The target was a tail assembly chaperone from Paraburkholderia. Its site combined strand residues, an acidic loop and a neighboring helical surface.

Target sequence: MPYVLAKNPTFTTLVRVVEPGTADDGSLETHEFTAEFKRLKRDEAEALMKSGQLAYVVLADVLVGWSGLKGEDGAVLPFTTQYRDALLQIPHAIVALWDAFLLNTSGAARKN

The starting design was a helical minibinder of 65 residues: STKEVLSELLVKLKEIVQEMRMQGESDEATEEELRKAVEEFHKKYGADKKKLQRVLENFEDYAFN

Predicted complex (target, then binder):
Amino acid sequence: MPYVLAKNPTFTTLVRVVEPGTADDGSLETHEFTAEFKRLKRDEAEALMKSGQLAYVVLADVLVGWSGLKGEDGAVLPFTTQYRDALLQIPHAIVALWDAFLLNTSGAARKN
Amino acid sequence: STKEVLSELLVKLKEIVQEMRMQGESDEATEEELRKAVEEFHKKYGADKKKLQRVLENFEDYAFN
Repeated sequence: MPYVLAKNPTFTTLVRVVEPGTADDGSLETHEFTAEFKRLKRDEAEALMKSGQLAYVVLADVLVGWSGLKGEDGAVLPFTTQYRDALLQIPHAIVALWDAFLLNTSGAARKN
Repeated sequence: STKEVLSELLVKLKEIVQEMRMQGESDEATEEELRKAVEEFHKKYGADKKKLQRVLENFEDYAFN
């Protein structure tokens, strides 16, 4: 399949949020959902990385959707700016989202 | 509280892995930094070392698989 120059403006990826288990015994719990992020061109990604902005500030701009994210009652949470901002108050969620975004944005992996 | 200390440790461990990978450091160097973080948290908070170590072991299974 040939490479297409004009790719989709967004991409989706699995996000795994790891948190301490509720037993407070060192166990961990993993929660998964799919996030949709803006697809940045190389120069945009470079400018962003040089800007010095905090991860949650960047994520507020590039996180544009999700699926499979559930609230306390098990109800699916729709993507809204209010729910986005609430998610970005949770440190474990910020770290998970940032890791997923960078992994899919940073380009080729080094072999060494 | 125990919950808060374990949560803070987990955030710190994730930050260490992210930073070390961005710098191209080996997994072995990364694991050493993770162990140092556990010791620092034990000293700072006096938290149960077995629980801190369990967080580390579970996190390493997650991060390196």

The binder's first helix lay against the target's Val18, Pro20, Leu28 and His92, while its third helix followed the target loop from Asp24 to Gly26. All structures and shifts in binding were computed, not measured. Each mutant was built on the best binder so far, the parent sequence.

Threonine in place of Ser7, with glutamine in place of Lys51, likely made a far looser binder than the starting design. Ser7, on the first helix, had rested on the target's Pro20 and hydrogen-bonded to its His92, while Lys51, on the third, bonded to the backbone of target Asp24. The mutant could not be placed reliably, so crowding by threonine and the loss of charge beside an acidic loop were only possible explanations.

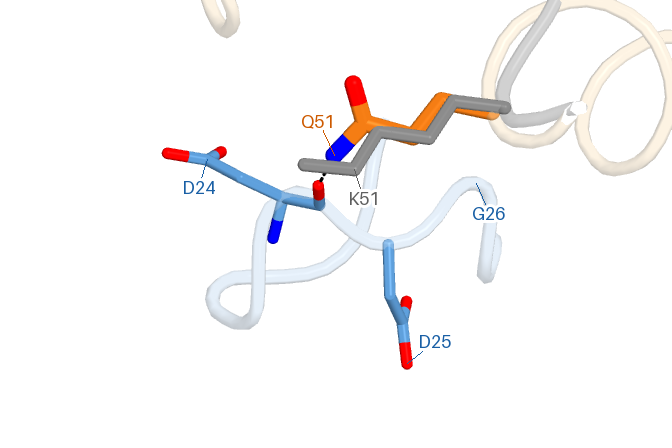
Glutamine in place of Lys51 near target Asp24, Asp25 and Gly26, with the old side chain gray, the new one orange and target residues blue. Throughout, dashed lines are the polar contacts of just the one model drawn; some don't hold up in repeat predictions, and the text doesn't count them.

The predicted effect of glutamate in place of Leu6 and methionine in place of Leu10 was strongly unfavorable. Leu6 had touched target Asp24, and Leu10 had nestled among the target's Val18, Glu19, Pro20, Leu28 and His92. No dependable complex emerged, but glutamate may have repelled the aspartate, and flexible methionine may have filled leucine's niche poorly.

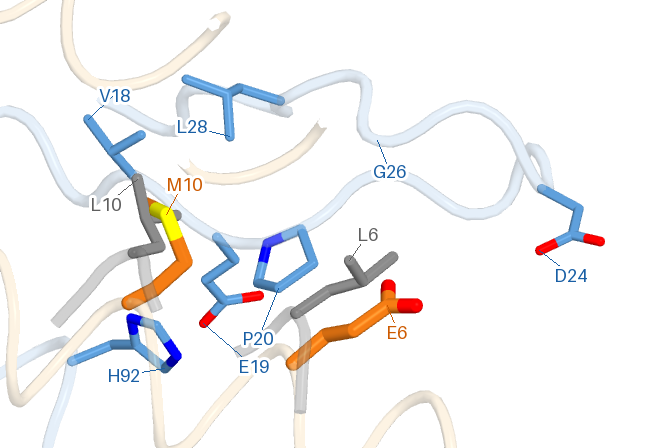
Methionine in place of Leu10 and glutamate in place of Leu6, with target Val18, Pro20, Asp24, Leu28 and His92.

With asparagine in place of Met22 and serine in place of Phe59, the modelled complex held far less tightly than that of the parent sequence. The original residues, on the first and third helices, had only grazed the target's Met49 and Leu28, respectively, so contacts explained little. Losing two hydrophobic side chains may have unsettled the binder's own fold.

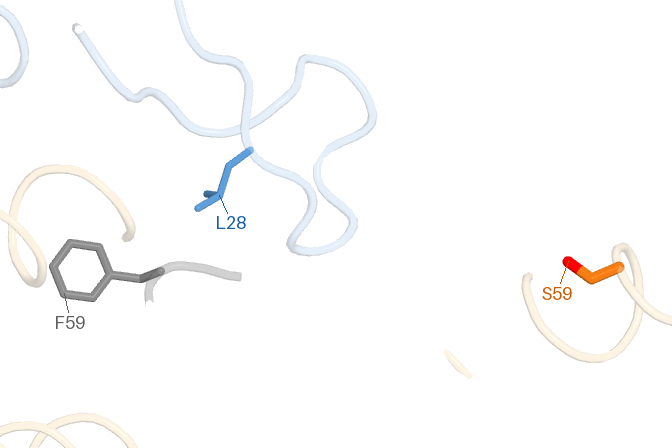
Serine in place of Phe59 near target Leu28, with the mutant overlaid on the earlier pose.

Arginine in place of Gln18, with asparagine in place of Arg54, likely tightened binding. On the first helix, Gln18 had scarcely reached the target, whereas arginine lay against its Trp98 and formed a salt bridge with its Asp99. On the third, Asn54 gave up a salt bridge to target Asp25 but kept the hydrogen bond to that residue's backbone and the contact with target Gly26. The new ion pair may have outweighed the lost one, though neither change was tested alone. Both entered the parent sequence.

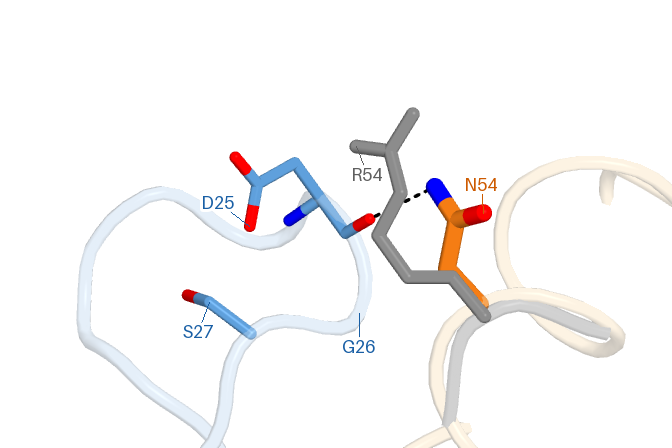
Asparagine in place of Arg54 beside target Asp25, Gly26 and Ser27.

For tyrosine in place of Thr2 and asparagine in place of Lys14, the computed effect on binding was unfavorable. Thr2 had merely brushed target Asp24, but Lys14, further along the first helix, had hydrogen-bonded to the target's Val18 backbone and His92 and leaned on its Val95. Asparagine was plausibly too short to do the same, although the mutant's position was uncertain.

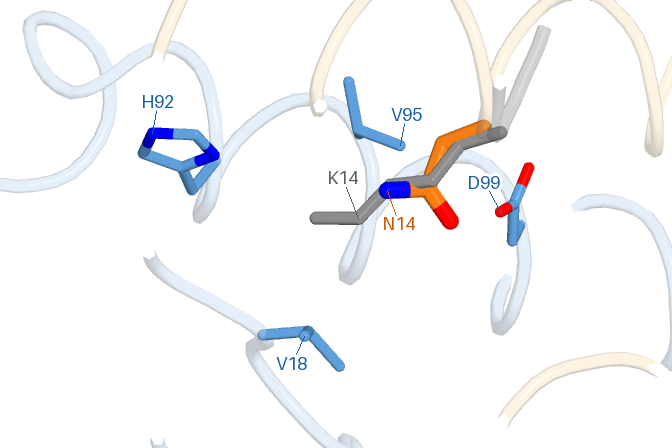
Asparagine in place of Lys14 among target Val18, His92, Val95 and Asp99.

The mutant with alanine in place of Lys3 and tyrosine in place of Asn54 was predicted to bind far less tightly than the parent sequence. Lys3 had lain against target Asp24, and Asn54 had held the backbone of the same loop. Without a trustworthy pose, I could only suspect the lost positive charge or the difficulty of fitting a large ring there.

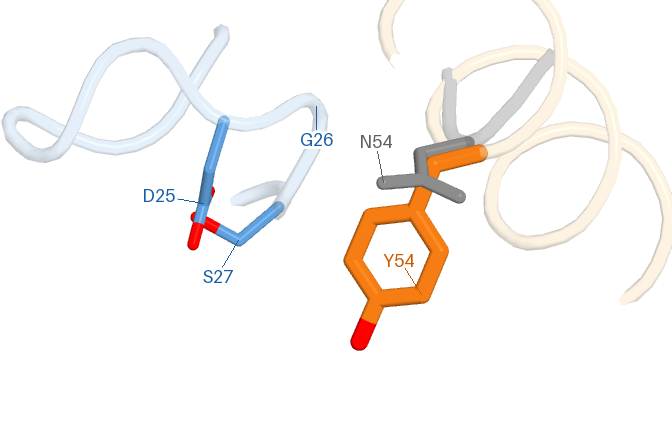
Tyrosine in place of Asn54, superposed on the earlier pose, with target Asp25, Gly26 and Ser27.

Tyrosine in place of Lys51 and threonine in place of Tyr62 likely made a much looser binder, with no well-defined placement. Lys51 had engaged the target's Asp24 and Asp25, while Tyr62, near the far end of the third helix, covered its Arg16 and Val18. That helix may have lost both charge complementarity and a broad packing surface.

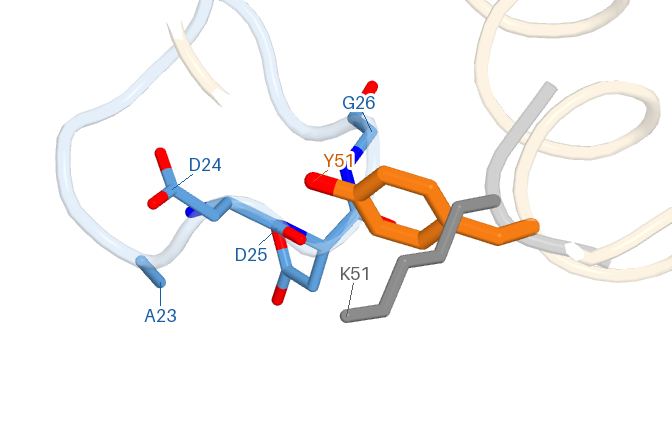
Tyrosine in place of Lys51, overlaid on the earlier pose beside target Ala23 through Gly26.

The modelled effect of valine in place of Asn58 and histidine in place of Tyr62 was very unfavorable. Asn58, on the third helix, had hydrogen-bonded to the backbone of target Gly26 and touched target Leu28. The new contacts were unclear, but valine's side chain cannot make that bond, and histidine offers less surface than tyrosine.

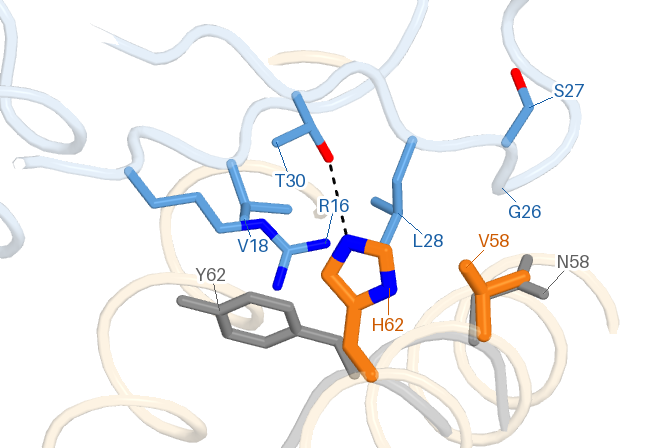
Histidine in place of Tyr62 and valine in place of Asn58, with target Arg16, Val18, Gly26 and Leu28.

With histidine in place of Lys51 and methionine in place of Phe59, the complex was expected to be far weaker, and its geometry was unresolved. Histidine, shorter and mostly neutral, probably stood in poorly for lysine at the target's Asp24 and Asp25. Phe59 had hardly met target Leu28, so any cost there may have arisen within the binder.

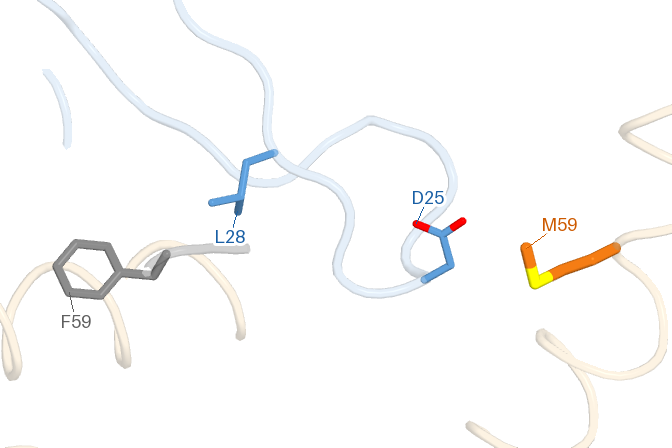
Methionine in place of Phe59, superposed on the earlier pose, near target Asp25 and Leu28.

Isoleucine in place of Lys3, with histidine in place of Asn54, likely loosened binding. Ile3 still touched target Asp24, and His54 preserved asparagine's contacts with target Asp25 and Gly26. Target Asp24 lost the binder's Leu6 but gained a contact with its Thr2 and a salt bridge with its Lys51. This reshuffling did not clearly explain the decline.

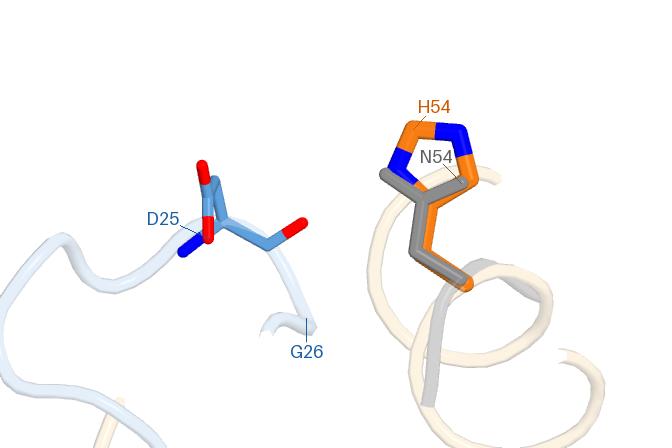
Histidine in place of Asn54 beside target Asp25 and Gly26.

Threonine in place of Asn58 and valine in place of Tyr62 had a strongly adverse predicted effect, leaving no credible binding arrangement. Threonine can hydrogen-bond but may not have reached target Gly26, and valine could hardly span target Arg16 and Val18 as the ring had. Both are also beta-branched, which tends to disfavor helices.

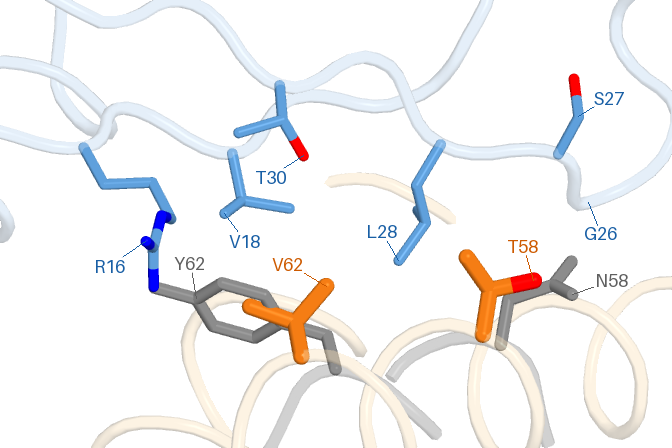
Valine in place of Tyr62 and threonine in place of Asn58, facing target Arg16, Val18, Gly26 and Leu28.

The mutant carrying valine in place of Asn58 and tryptophan in place of Tyr62 bound far less tightly in the prediction, again without a settled pose. A larger aromatic thus failed to rescue a binder bearing Val58. The lost bond to target Gly26 might have been responsible, or tryptophan might have fitted badly over target Arg16 and Val18.

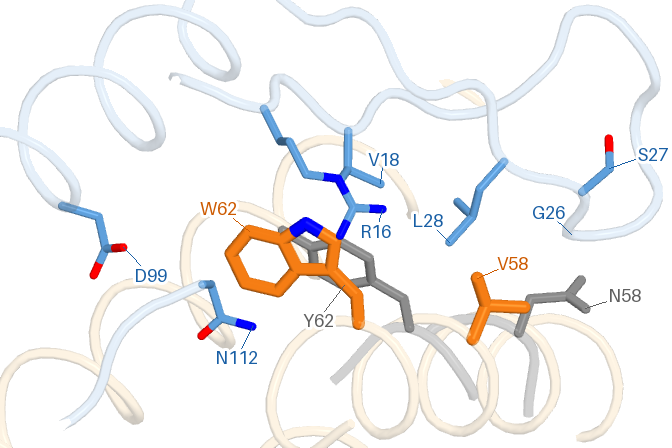
Tryptophan in place of Tyr62 and valine in place of Asn58, with target Arg16, Val18, Gly26 and Leu28.

Arginine in place of Lys3 and serine in place of Asn58 likely gave a looser binder than the parent sequence. Where lysine had simply touched target Asp24, arginine formed a salt bridge with it and bonded to the backbone of target Pro20 and Gly21. Ser58 retained the bond to target Gly26 and the contact with target Leu28. The contacts looked richer, and so did not account for the result.

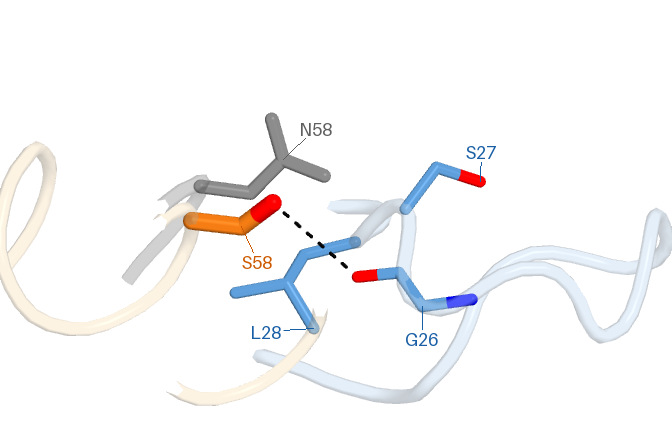
Serine in place of Asn58 beside target Gly26, Ser27 and Leu28.

The computed effect of leucine in place of Val11 and alanine in place of Lys12 was strongly favorable. In the parent sequence, Val11 had only skimmed the target's Pro91, His92 and Val95, whereas the longer leucine settled against the first two. Position 12 had no lasting target contact either way. Better nonpolar packing was the natural inference, though alanine may also have steadied the first helix. Both changes were carried forward.

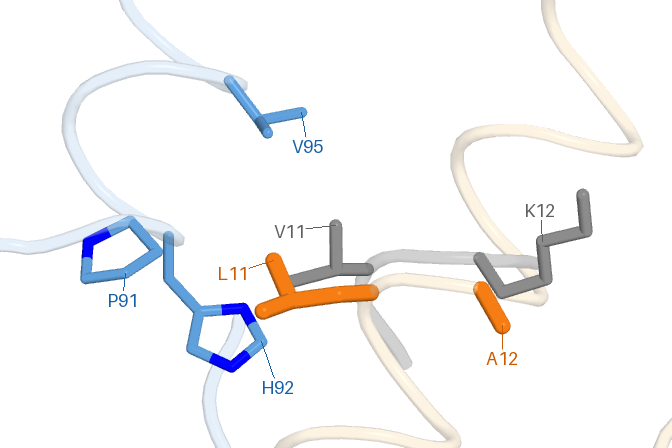
Leucine in place of Val11 and alanine in place of Lys12, with target Pro91, His92 and Val95.

With lysine in place of Glu25 and tyrosine in place of Ala63, the modelled complex was weaker than that of the new parent sequence. Neither binder position, one in a loop and the other on the third helix, engaged the target consistently before or after, so the contacts offered no explanation.

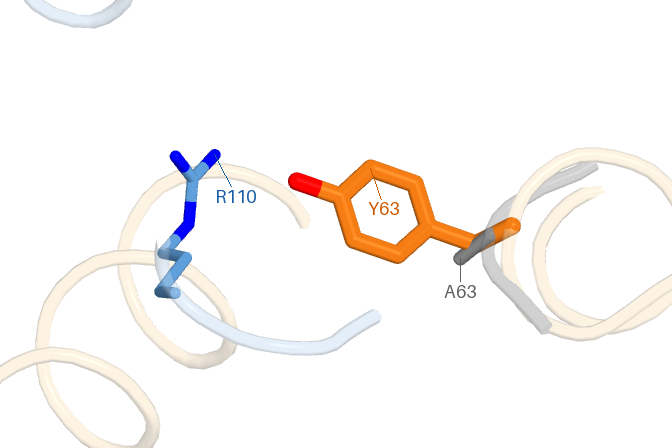
Tyrosine in place of Ala63, with target Arg110.

Serine in place of Leu10 and histidine in place of Lys51 likely weakened binding greatly, and the mutant found no convincing position. Small, polar serine presumably left a gap among the target's Val18, Pro20 and Leu28. His51 had appeared in another poorly faring mutant, however, and may have forfeited lysine's bond to target Asp24.

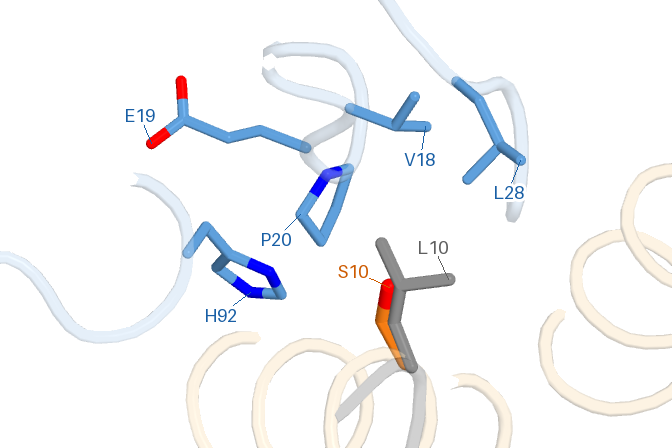
Serine in place of Leu10, overlaid on the earlier pose among target Val18, Glu19, Pro20, Leu28 and His92.

For valine in place of Leu11 and leucine in place of Lys14, the predicted effect was unfavorable. Valine this time maintained contact with target Pro91 and His92. Leu14 still lay on target Val95 but lost both hydrogen bonds, to the target's Val18 backbone and His92. That suggested a role for lysine's amino group, though the smaller residue at position 11 may have contributed.

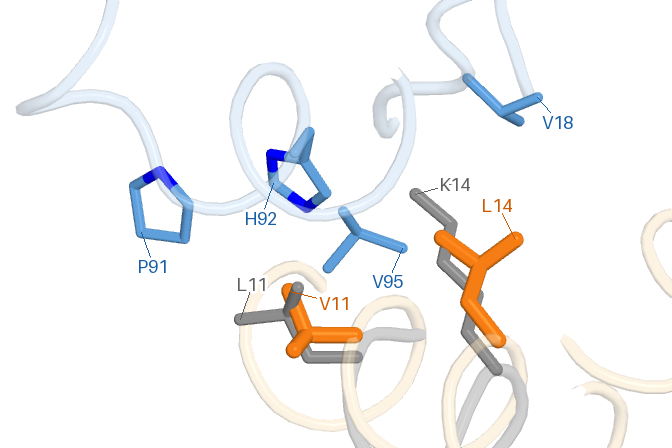
Leucine in place of Lys14 and valine in place of Leu11, with target Val18, Pro91, His92 and Val95.

The mutant with lysine in place of Glu25 and glutamate in place of Lys43 was expected to bind about as tightly as the parent sequence, which was retained. These charge reversals, in the binder's loop and second helix, lay outside the interface. Elsewhere, binder Arg21 came against target Lys111, adding a contact but bringing like charges together. Tolerance of Lys25 here hinted that Tyr63 had caused the earlier decline.

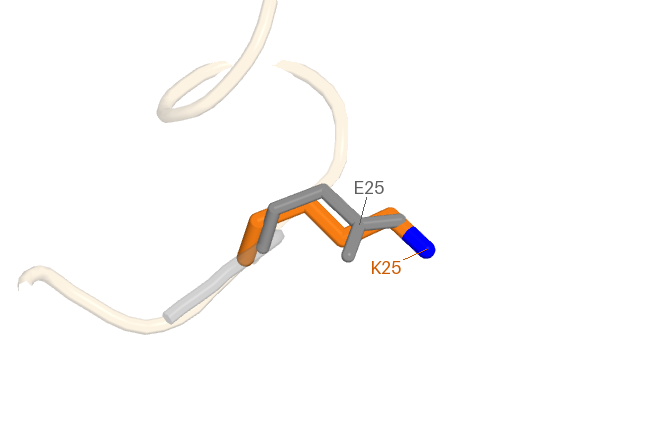
Lysine in place of Glu25, with no target residue near enough to draw.

The best design overall carried Leu11, Ala12, Arg18 and Asn54, had a confidently modelled interface, and was predicted to bind far more tightly than the start: STKEVLSELLLALKEIVREMRMQGESDEATEEELRKAVEEFHKKYGADKKKLQNVLENFEDYAFN

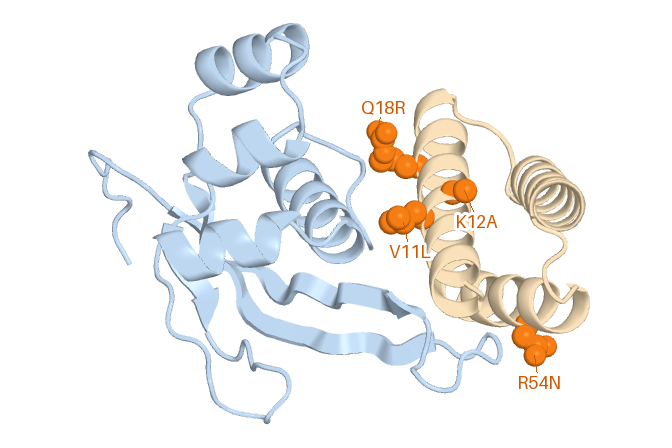
The final complex, with the target pale blue, the binder pale orange and side chains that differ from the start as orange spheres.

On the binder's first helix, the predictions favored leucine at position 10 against target Val18, Pro20 and Leu28, another at 11 against target Pro91 and His92, and Leu6 alongside target Pro20 and Asp24. The binder's small Ser7 and long Lys14 both hydrogen-bonded to target His92, with the lysine also reaching the backbone of target Val18. Binder Arg18 arrived with a predicted gain, but its salt bridge was not among the final contacts, so its role was less certain.

On the third helix, they favored hydrogen-bond donors, with the binder's Lys51, Asn54 and Asn58 meeting the backbone of target Asp24, Asp25 and Gly26 in turn. Compact Val55 sat on target Gly26, and aromatic Tyr62 covered target Val18. Because changes came in pairs, individual preferences remained inferences. Still, the predictions argued against shrinking the binder's central leucines, putting an acid beside the acidic target loop, or replacing the binder's Lys14, Lys51, Asn58, Phe59 or Tyr62.